Side-chain variants of an antibody Fv against an Eggerthellaceae HTH domain-containing protein

The target, an HTH domain-containing protein from Eggerthellaceae, was represented by this sequence: MSSAQKRILGYISAETTLSDGVRCSKKELAKQAGCSVQTVDRAIFRLRKLGLVEVEECHAESGAQTANLYRAKR

The starting Fv had these variable domains: VH: QVQLQESGPGLVKPSQTLSLTCSFSGFSLSTNQYGVGWIRQPSGKGLEWLAHILSNSKTFYNPSLKSRLTISKDTSKNQVSLKITSVTAADTAVYFCARINHFRANFKSWGQGTLVTVSS VL: DIQMTQSTSSLSASVGDRVTITCRASQSVIYRLNWYQQKPGKAVKLLIYWADVLHSGVPSRFSGSGSGTDYTLTISSLQQEDFATYFCQQFDGETATFGQGTKLEIK

In silico complex, binder last:
Amino acid sequence: MSSAQKRILGYISAETTLSDGVRCSKKELAKQAGCSVQTVDRAIFRLRKLGLVEVEECHAESGAQTANLYRAKR
Amino acid sequence: QVQLQESGPGLVKPSQTLSLTCSFSGFSLSTNQYGVGWIRQPSGKGLEWLAHILSNSKTFYNPSLKSRLTISKDTSKNQVSLKITSVTAADTAVYFCARINHFRANFKSWGQGTLVTVSS
Amino acid sequence: DIQMTQSTSSLSASVGDRVTITCRASQSVIYRLNWYQQKPGKAVKLLIYWADVLHSGVPSRFSGSGSGTDYTLTISSLQQEDFATYFCQQFDGETATFGQGTKLEIK
């Protein structure tokens, strides 16, 4: 796994352990992982494909600003 | 500048409860994504994780020992405590506390350890 | 429960040697593998986390590798201060399991 994938999964996993997941935007994930939003998109796509992360999408109408709910799978 | 120090009774009689305290500085359990865990090592043997507690007070226990373990924290005092009930000679070990980096899933900083001997 | 196995309990080598210590998990641990160094009379030190990430302040002669169930710690040029016992650990944030340790003795 890449460094970015490890940081993103680590953050989501830690928040899943502390809470029932984390609700945040891709911009917030990028900030936590120290990478670009494009890198977050690729990492989340890969982590979902590996069965390591679940995503519940939440759509805001007027800004393409979506806060998703992320959970790590065991 | 992170420091952890274990304190314990040194000697405990069989069947009694062993109580340990980890006092730490340089980090807090109130605002950071840290935890504190307990690990032990019998003389000449390997490391065994016992329990840990996270900043939100969630606790996790080694399944083989869970019925005998209780971990707790006092965030304002920067202390974490462990109790082990019904001790036997098999509980004689050096006991360590360690800071957990929860986001990276590792035991980042360790105390020097304290020896506890279970003997009549 | 995940069991961690270090098949070599002790290893002798000379200063300057390349040393490899192995660790095997009973099931895949998905990069969640740490390495620790223990010297007598000193606090245990984190060396490597996430299988291959060097912890801050650890000399660059240490490196980690592996995936799935098989992991290694490598010391590229052994120094006298590297005499210690090395433990692998799986830790997923909820449960932790250590290998039994590999004692590195310098000839």

The site comprised a helical stretch from Lys6 to Ser19, together with helical Gln32 and the loop residues Met1, Leu52 and Arg74. Target residues carry no prefix here, whereas H: and L: mark the binder's heavy and light chains, each numbered sequentially. All structures and all differences in binding were computed, and none was measured. Each variant was built on, and compared with, the best design so far, termed the template.

According to the model, changing H:Asn32 to Arg in CDR-H1 likely enhanced binding. The asparagine had made no stable contact, whereas the arginine formed a salt bridge with Glu15, hydrogen-bonded to Ser19 and lay against Glu15 and Leu18. Its length and positive charge presumably suited an acidic patch that had been out of reach. This variant became the template.

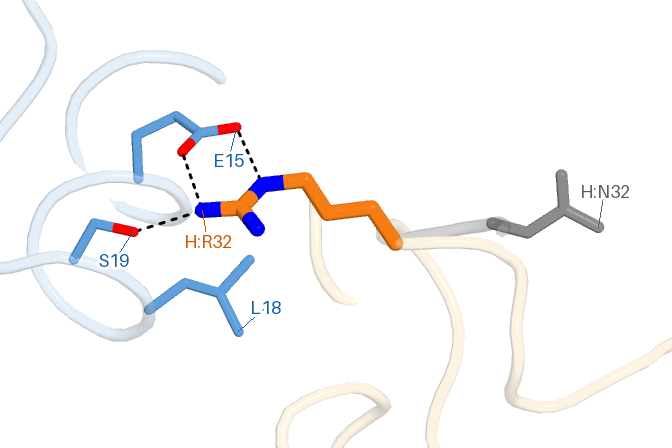
H:Asn32 to Arg is shown with Glu15, Leu18 and Ser19, with the old side chain gray, the new one orange and target residues blue. Each close-up shows one of several predicted models, with close polar atoms joined by dashes; some don't hold up in repeat predictions, and the text doesn't count them.

The reading for H:Arg32 to His was a probable large loss of affinity. Histidine still touched Glu15 and Leu18, but a hydrogen bond replaced the salt bridge and the bond to Ser19 disappeared, as did two areas of light-chain packing, at Leu9 and Thr17. A shorter, mostly neutral ring seemed a poor substitute for arginine, which was retained.

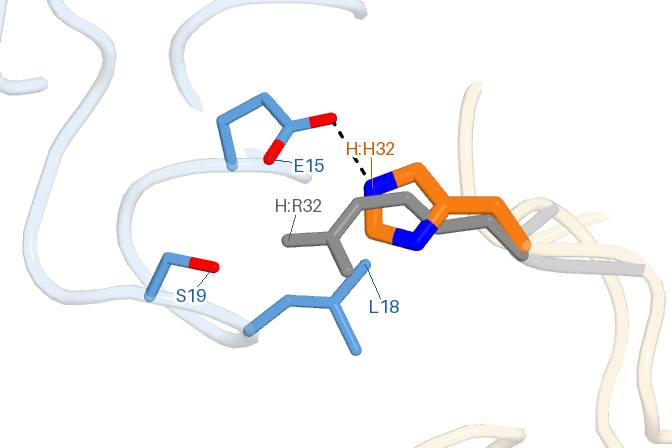
H:Arg32 to His is shown with Glu15, Leu18 and Ser19.

For H:His102 to Tyr in CDR-H3, the prediction was that binding fell. Histidine had hydrogen-bonded to the Ala14 backbone and rested against Ala14, Thr17 and Leu18. Tyrosine bonded to Thr17 instead and lost Leu18, while L:Glu94 lost its own hold on Thr17. The larger ring may have fitted this space poorly, and the template was kept.

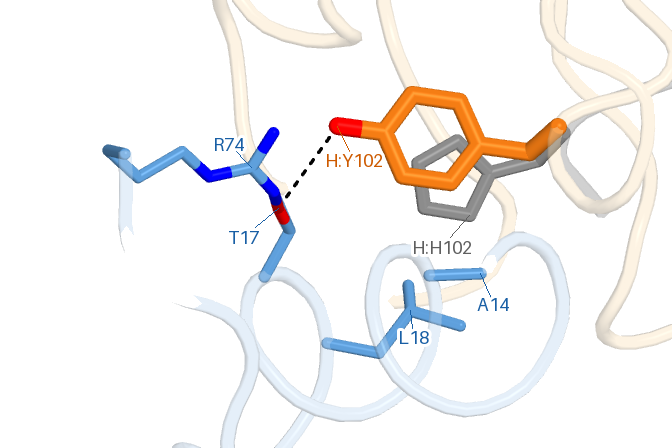
H:His102 to Tyr is shown with Ala14, Thr17, Leu18 and Arg74.

When the binder took on H:Phe103 to Leu in CDR-H3 and L:Ile30 to Val in CDR-L1, its predicted engagement with the target was preserved. Leucine kept the contact with Tyr11 but not that with Ala14, and valine still met Leu52. Smaller hydrophobic residues appeared adequate, but neither was adopted.

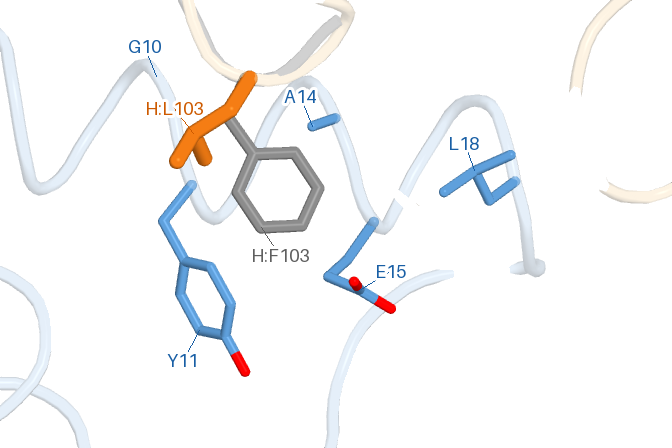
H:Phe103 to Leu is shown with Gly10, Tyr11, Ala14, Glu15 and Leu18.

Carrying H:Phe103 to Tyr and, in CDR-L1, L:Arg32 to Trp, the binder was predicted to bind better than the template. Tyrosine kept the ring against Tyr11 and Ala14 and added a hydrogen bond to Glu15. Tryptophan exchanged a hydrogen bond to Ser13 for packing against Leu9 and Ser13, and removed a positive charge that had lain near Arg74 in the starting design. Either change could have supplied the gain, and both were carried forward.

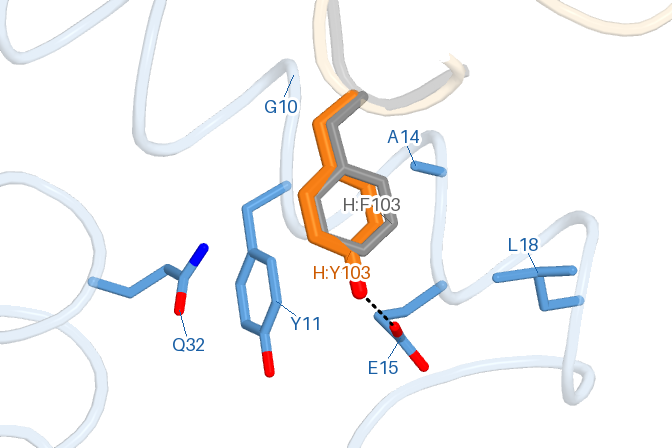
H:Phe103 to Tyr is shown with Gly10, Tyr11, Ala14, Glu15, Leu18 and Gln32.

The model indicated that H:Arg32 to Leu, with H:Leu54 to Val in CDR-H2, likely diminished binding. Both new residues touched Leu18, but the links from H:Arg32 to Glu15 and Ser19 were gone, and H:His102 lost contact with Ala14. The result agreed with a need for arginine, although the valine's share could not be separated. Neither change was kept.

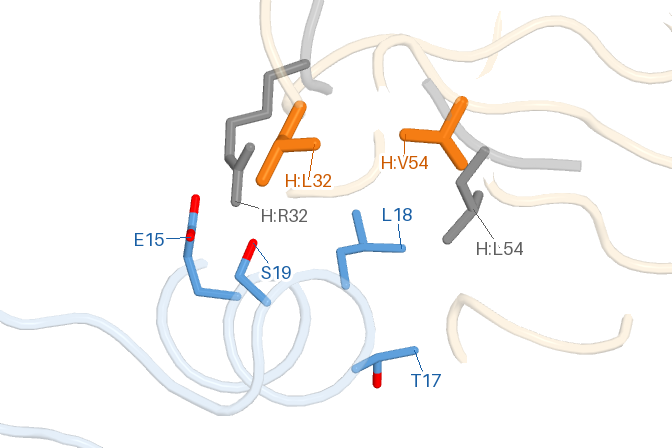
H:Arg32 to Leu and H:Leu54 to Val are shown with Glu15, Thr17, Leu18 and Ser19.

The computed assessment of H:His102 to Leu, with L:Tyr31 to Met in CDR-L1, was a probable gain in affinity. Leucine gave up the Ala14 backbone bond and the Thr17 contact but stayed against Ala14 and Leu18. Methionine covered Met1, Lys6 and Leu9 as tyrosine had, without its hydrogen bonds to the backbone of Lys6 and Gly10. Contacts were only lost, so they did not explain the gain, although aliphatic side chains may have suited these largely nonpolar surfaces better. Both changes entered the template.

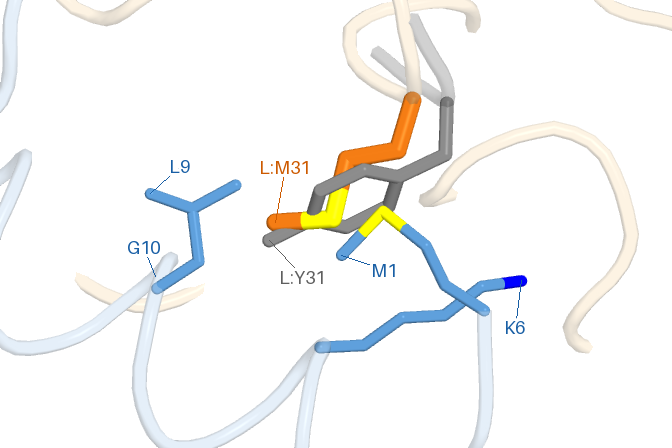
L:Tyr31 to Met is shown with Met1, Lys6, Leu9 and Gly10.

For L:Asp52 to Tyr in CDR-L2 and L:Asp92 to Gln in CDR-L3, predicted binding stayed level. The respective salt bridges to Lys6 and Arg74 were lost, and tyrosine only grazed Lys6. Glutamine, however, hydrogen-bonded to Ser13 and lay against Arg74, which perhaps compensated. The template kept both aspartates.

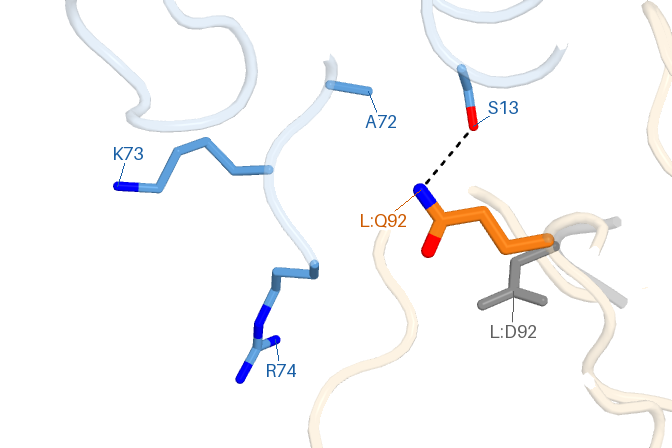
L:Asp92 to Gln is shown with Ser13, Ala72, Lys73 and Arg74.

With H:Lys58 to Leu introduced in CDR-H2, engagement was expected to be maintained. Leucine preserved the contact with Leu18 but could not hydrogen-bond to the Thr17 backbone, suggesting that this bond added little. The change was not retained.

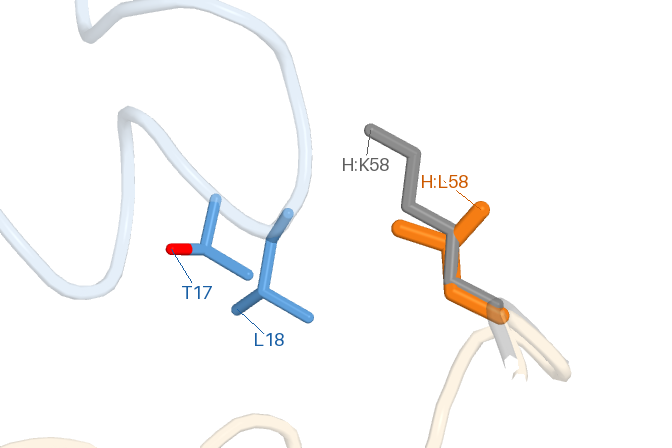
H:Lys58 to Leu is shown with Thr17 and Leu18.

Bearing H:Tyr103 to Thr and L:Asp52 to Tyr, the modelled binder bound worse than the template. Threonine scarcely reached the helix, forfeiting the packing against Tyr11 and Ala14 and the hydrogen bond to Glu15. The Lys6 salt bridge also disappeared, while H:Lys58 gained one with Asp20. Because L:Tyr52 had been tolerated in another pairing, the small threonine was the likelier cause. The template stood.

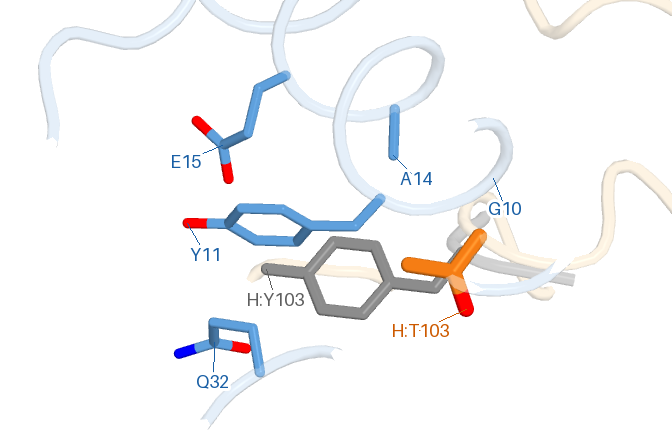
H:Tyr103 to Thr is shown with Gly10, Tyr11, Ala14, Glu15 and Gln32.

By the model's account, H:Leu54 to Arg with H:Asn56 to Val, both in CDR-H2, likely weakened binding. Both positions still touched Leu18. The new arginine hydrogen-bonded to Thr17 and the Ala14 backbone, while valine lost asparagine's bond to the Leu18 backbone. H:Arg32 also lost its packing and its bond to Ser19, so a second arginine nearby may have crowded or repelled it. The pair was set aside.

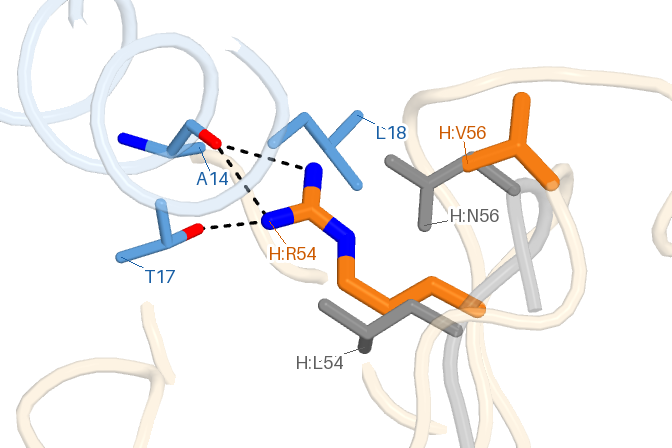
H:Leu54 to Arg and H:Asn56 to Val are shown with Ala14, Thr17 and Leu18.

The reading for L:Met31 to Ile, with L:Glu94 to Gly in CDR-L3, was no real difference in predicted affinity. Isoleucine covered Met1, Lys6 and Leu9 just as methionine had. Glycine gave up both the Thr17 contacts and the salt bridge to Arg74, which implied that the glutamate was dispensable. The template was unchanged.

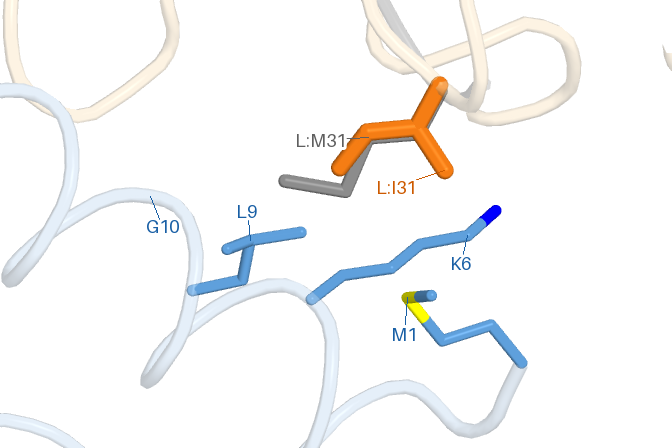
L:Met31 to Ile is shown with Met1, Lys6, Leu9 and Gly10.

For L:Trp32 to Phe, computed binding was flat. The smaller ring lost Gly10 but still lay against Leu9 and Ser13, which apparently sufficed. Tryptophan remained in the template.

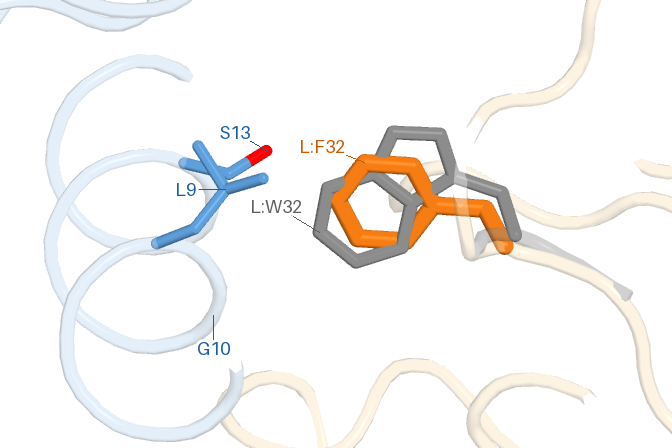
L:Trp32 to Phe is shown with Leu9, Gly10 and Ser13.

When the binder took on L:Met31 to Ile and L:Trp32 to Phe together, engagement was predicted to be preserved. The pair kept its contacts with Met1, Lys6, Leu9 and Ser13 and lost that with Gly10, suggesting that hydrophobic coverage mattered more here than exact shape. Neither change was carried forward.

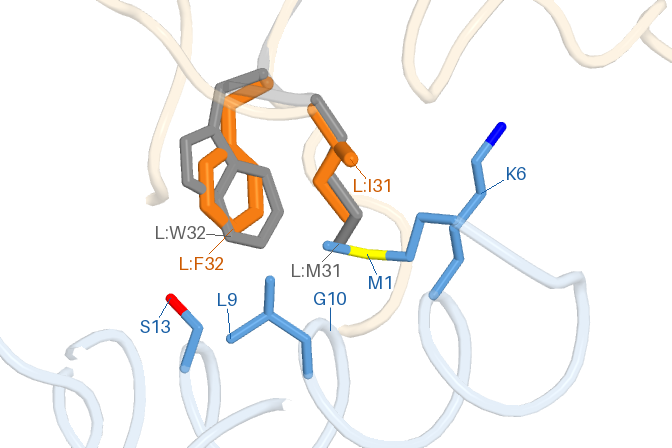
L:Met31 to Ile and L:Trp32 to Phe are shown with Met1, Lys6, Leu9, Gly10 and Ser13.

Carrying H:Ser55 to Leu in CDR-H2 and L:Asp52 to Gly, the binder was expected to bind much like the template. Leucine, like serine, only brushed Leu18. Glycine removed the Lys6 salt bridge, and H:Asn56 lost its contacts with Leu18, so these interactions seemed to be minor. The template was retained.

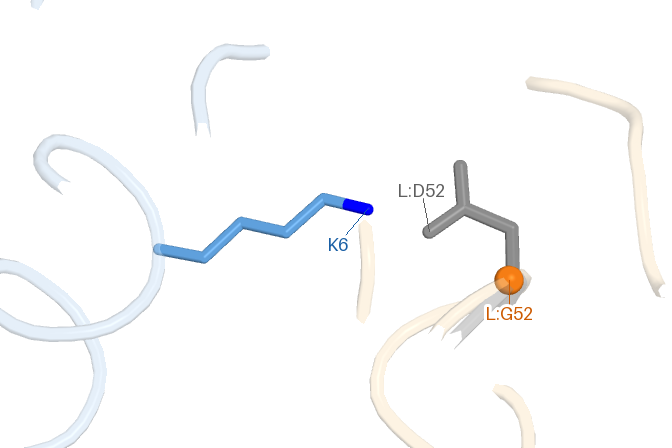
L:Asp52 to Gly is shown with Lys6.

The best design overall combined H:Arg32, H:Leu102, H:Tyr103, L:Met31 and L:Trp32. It was predicted to bind far better than the starting Fv, and its interface was modelled with confidence.

Its sequences were: VH: QVQLQESGPGLVKPSQTLSLTCSFSGFSLSTRQYGVGWIRQPSGKGLEWLAHILSNSKTFYNPSLKSRLTISKDTSKNQVSLKITSVTAADTAVYFCARINLYRANFKSWGQGTLVTVSS VL: DIQMTQSTSSLSASVGDRVTITCRASQSVIMWLNWYQQKPGKAVKLLIYWADVLHSGVPSRFSGSGSGTDYTLTISSLQQEDFATYFCQQFDGETATFGQGTKLEIK

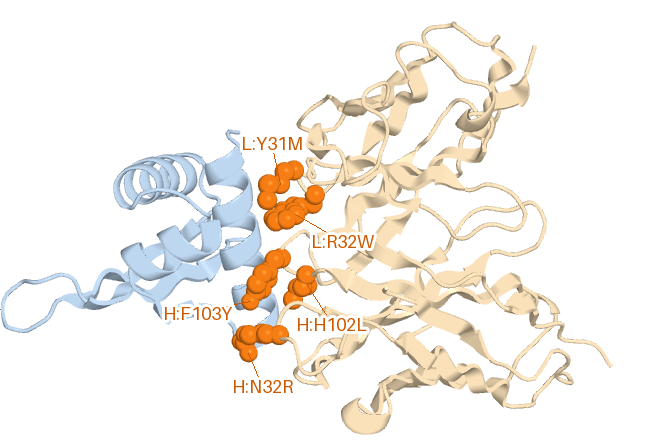
The whole final complex is shown with the target pale blue, the binder pale orange and the side chains that differ from the start as orange spheres.

Taken together, the predictions favored hydrophobic coverage of the helix from Lys6 to Leu18, with polar anchoring at Glu15. The clearest preference was for H:Arg32, long and charged enough to engage both Glu15 and Ser19. Paired changes supported H:Leu102 against Ala14 and Leu18, H:Tyr103 across Tyr11, Ala14 and Glu15, an aliphatic residue at L:31 and an aromatic one at L:32. The salt bridges to Lys6 and Arg74 and the backbone bond from H:Lys58 appeared replaceable. The predictions argued against shorter or neutral residues at H:32 and tyrosine at H:102 and, less certainly, against a small residue at H:103 or an arginine at H:54 that could disturb H:Arg32.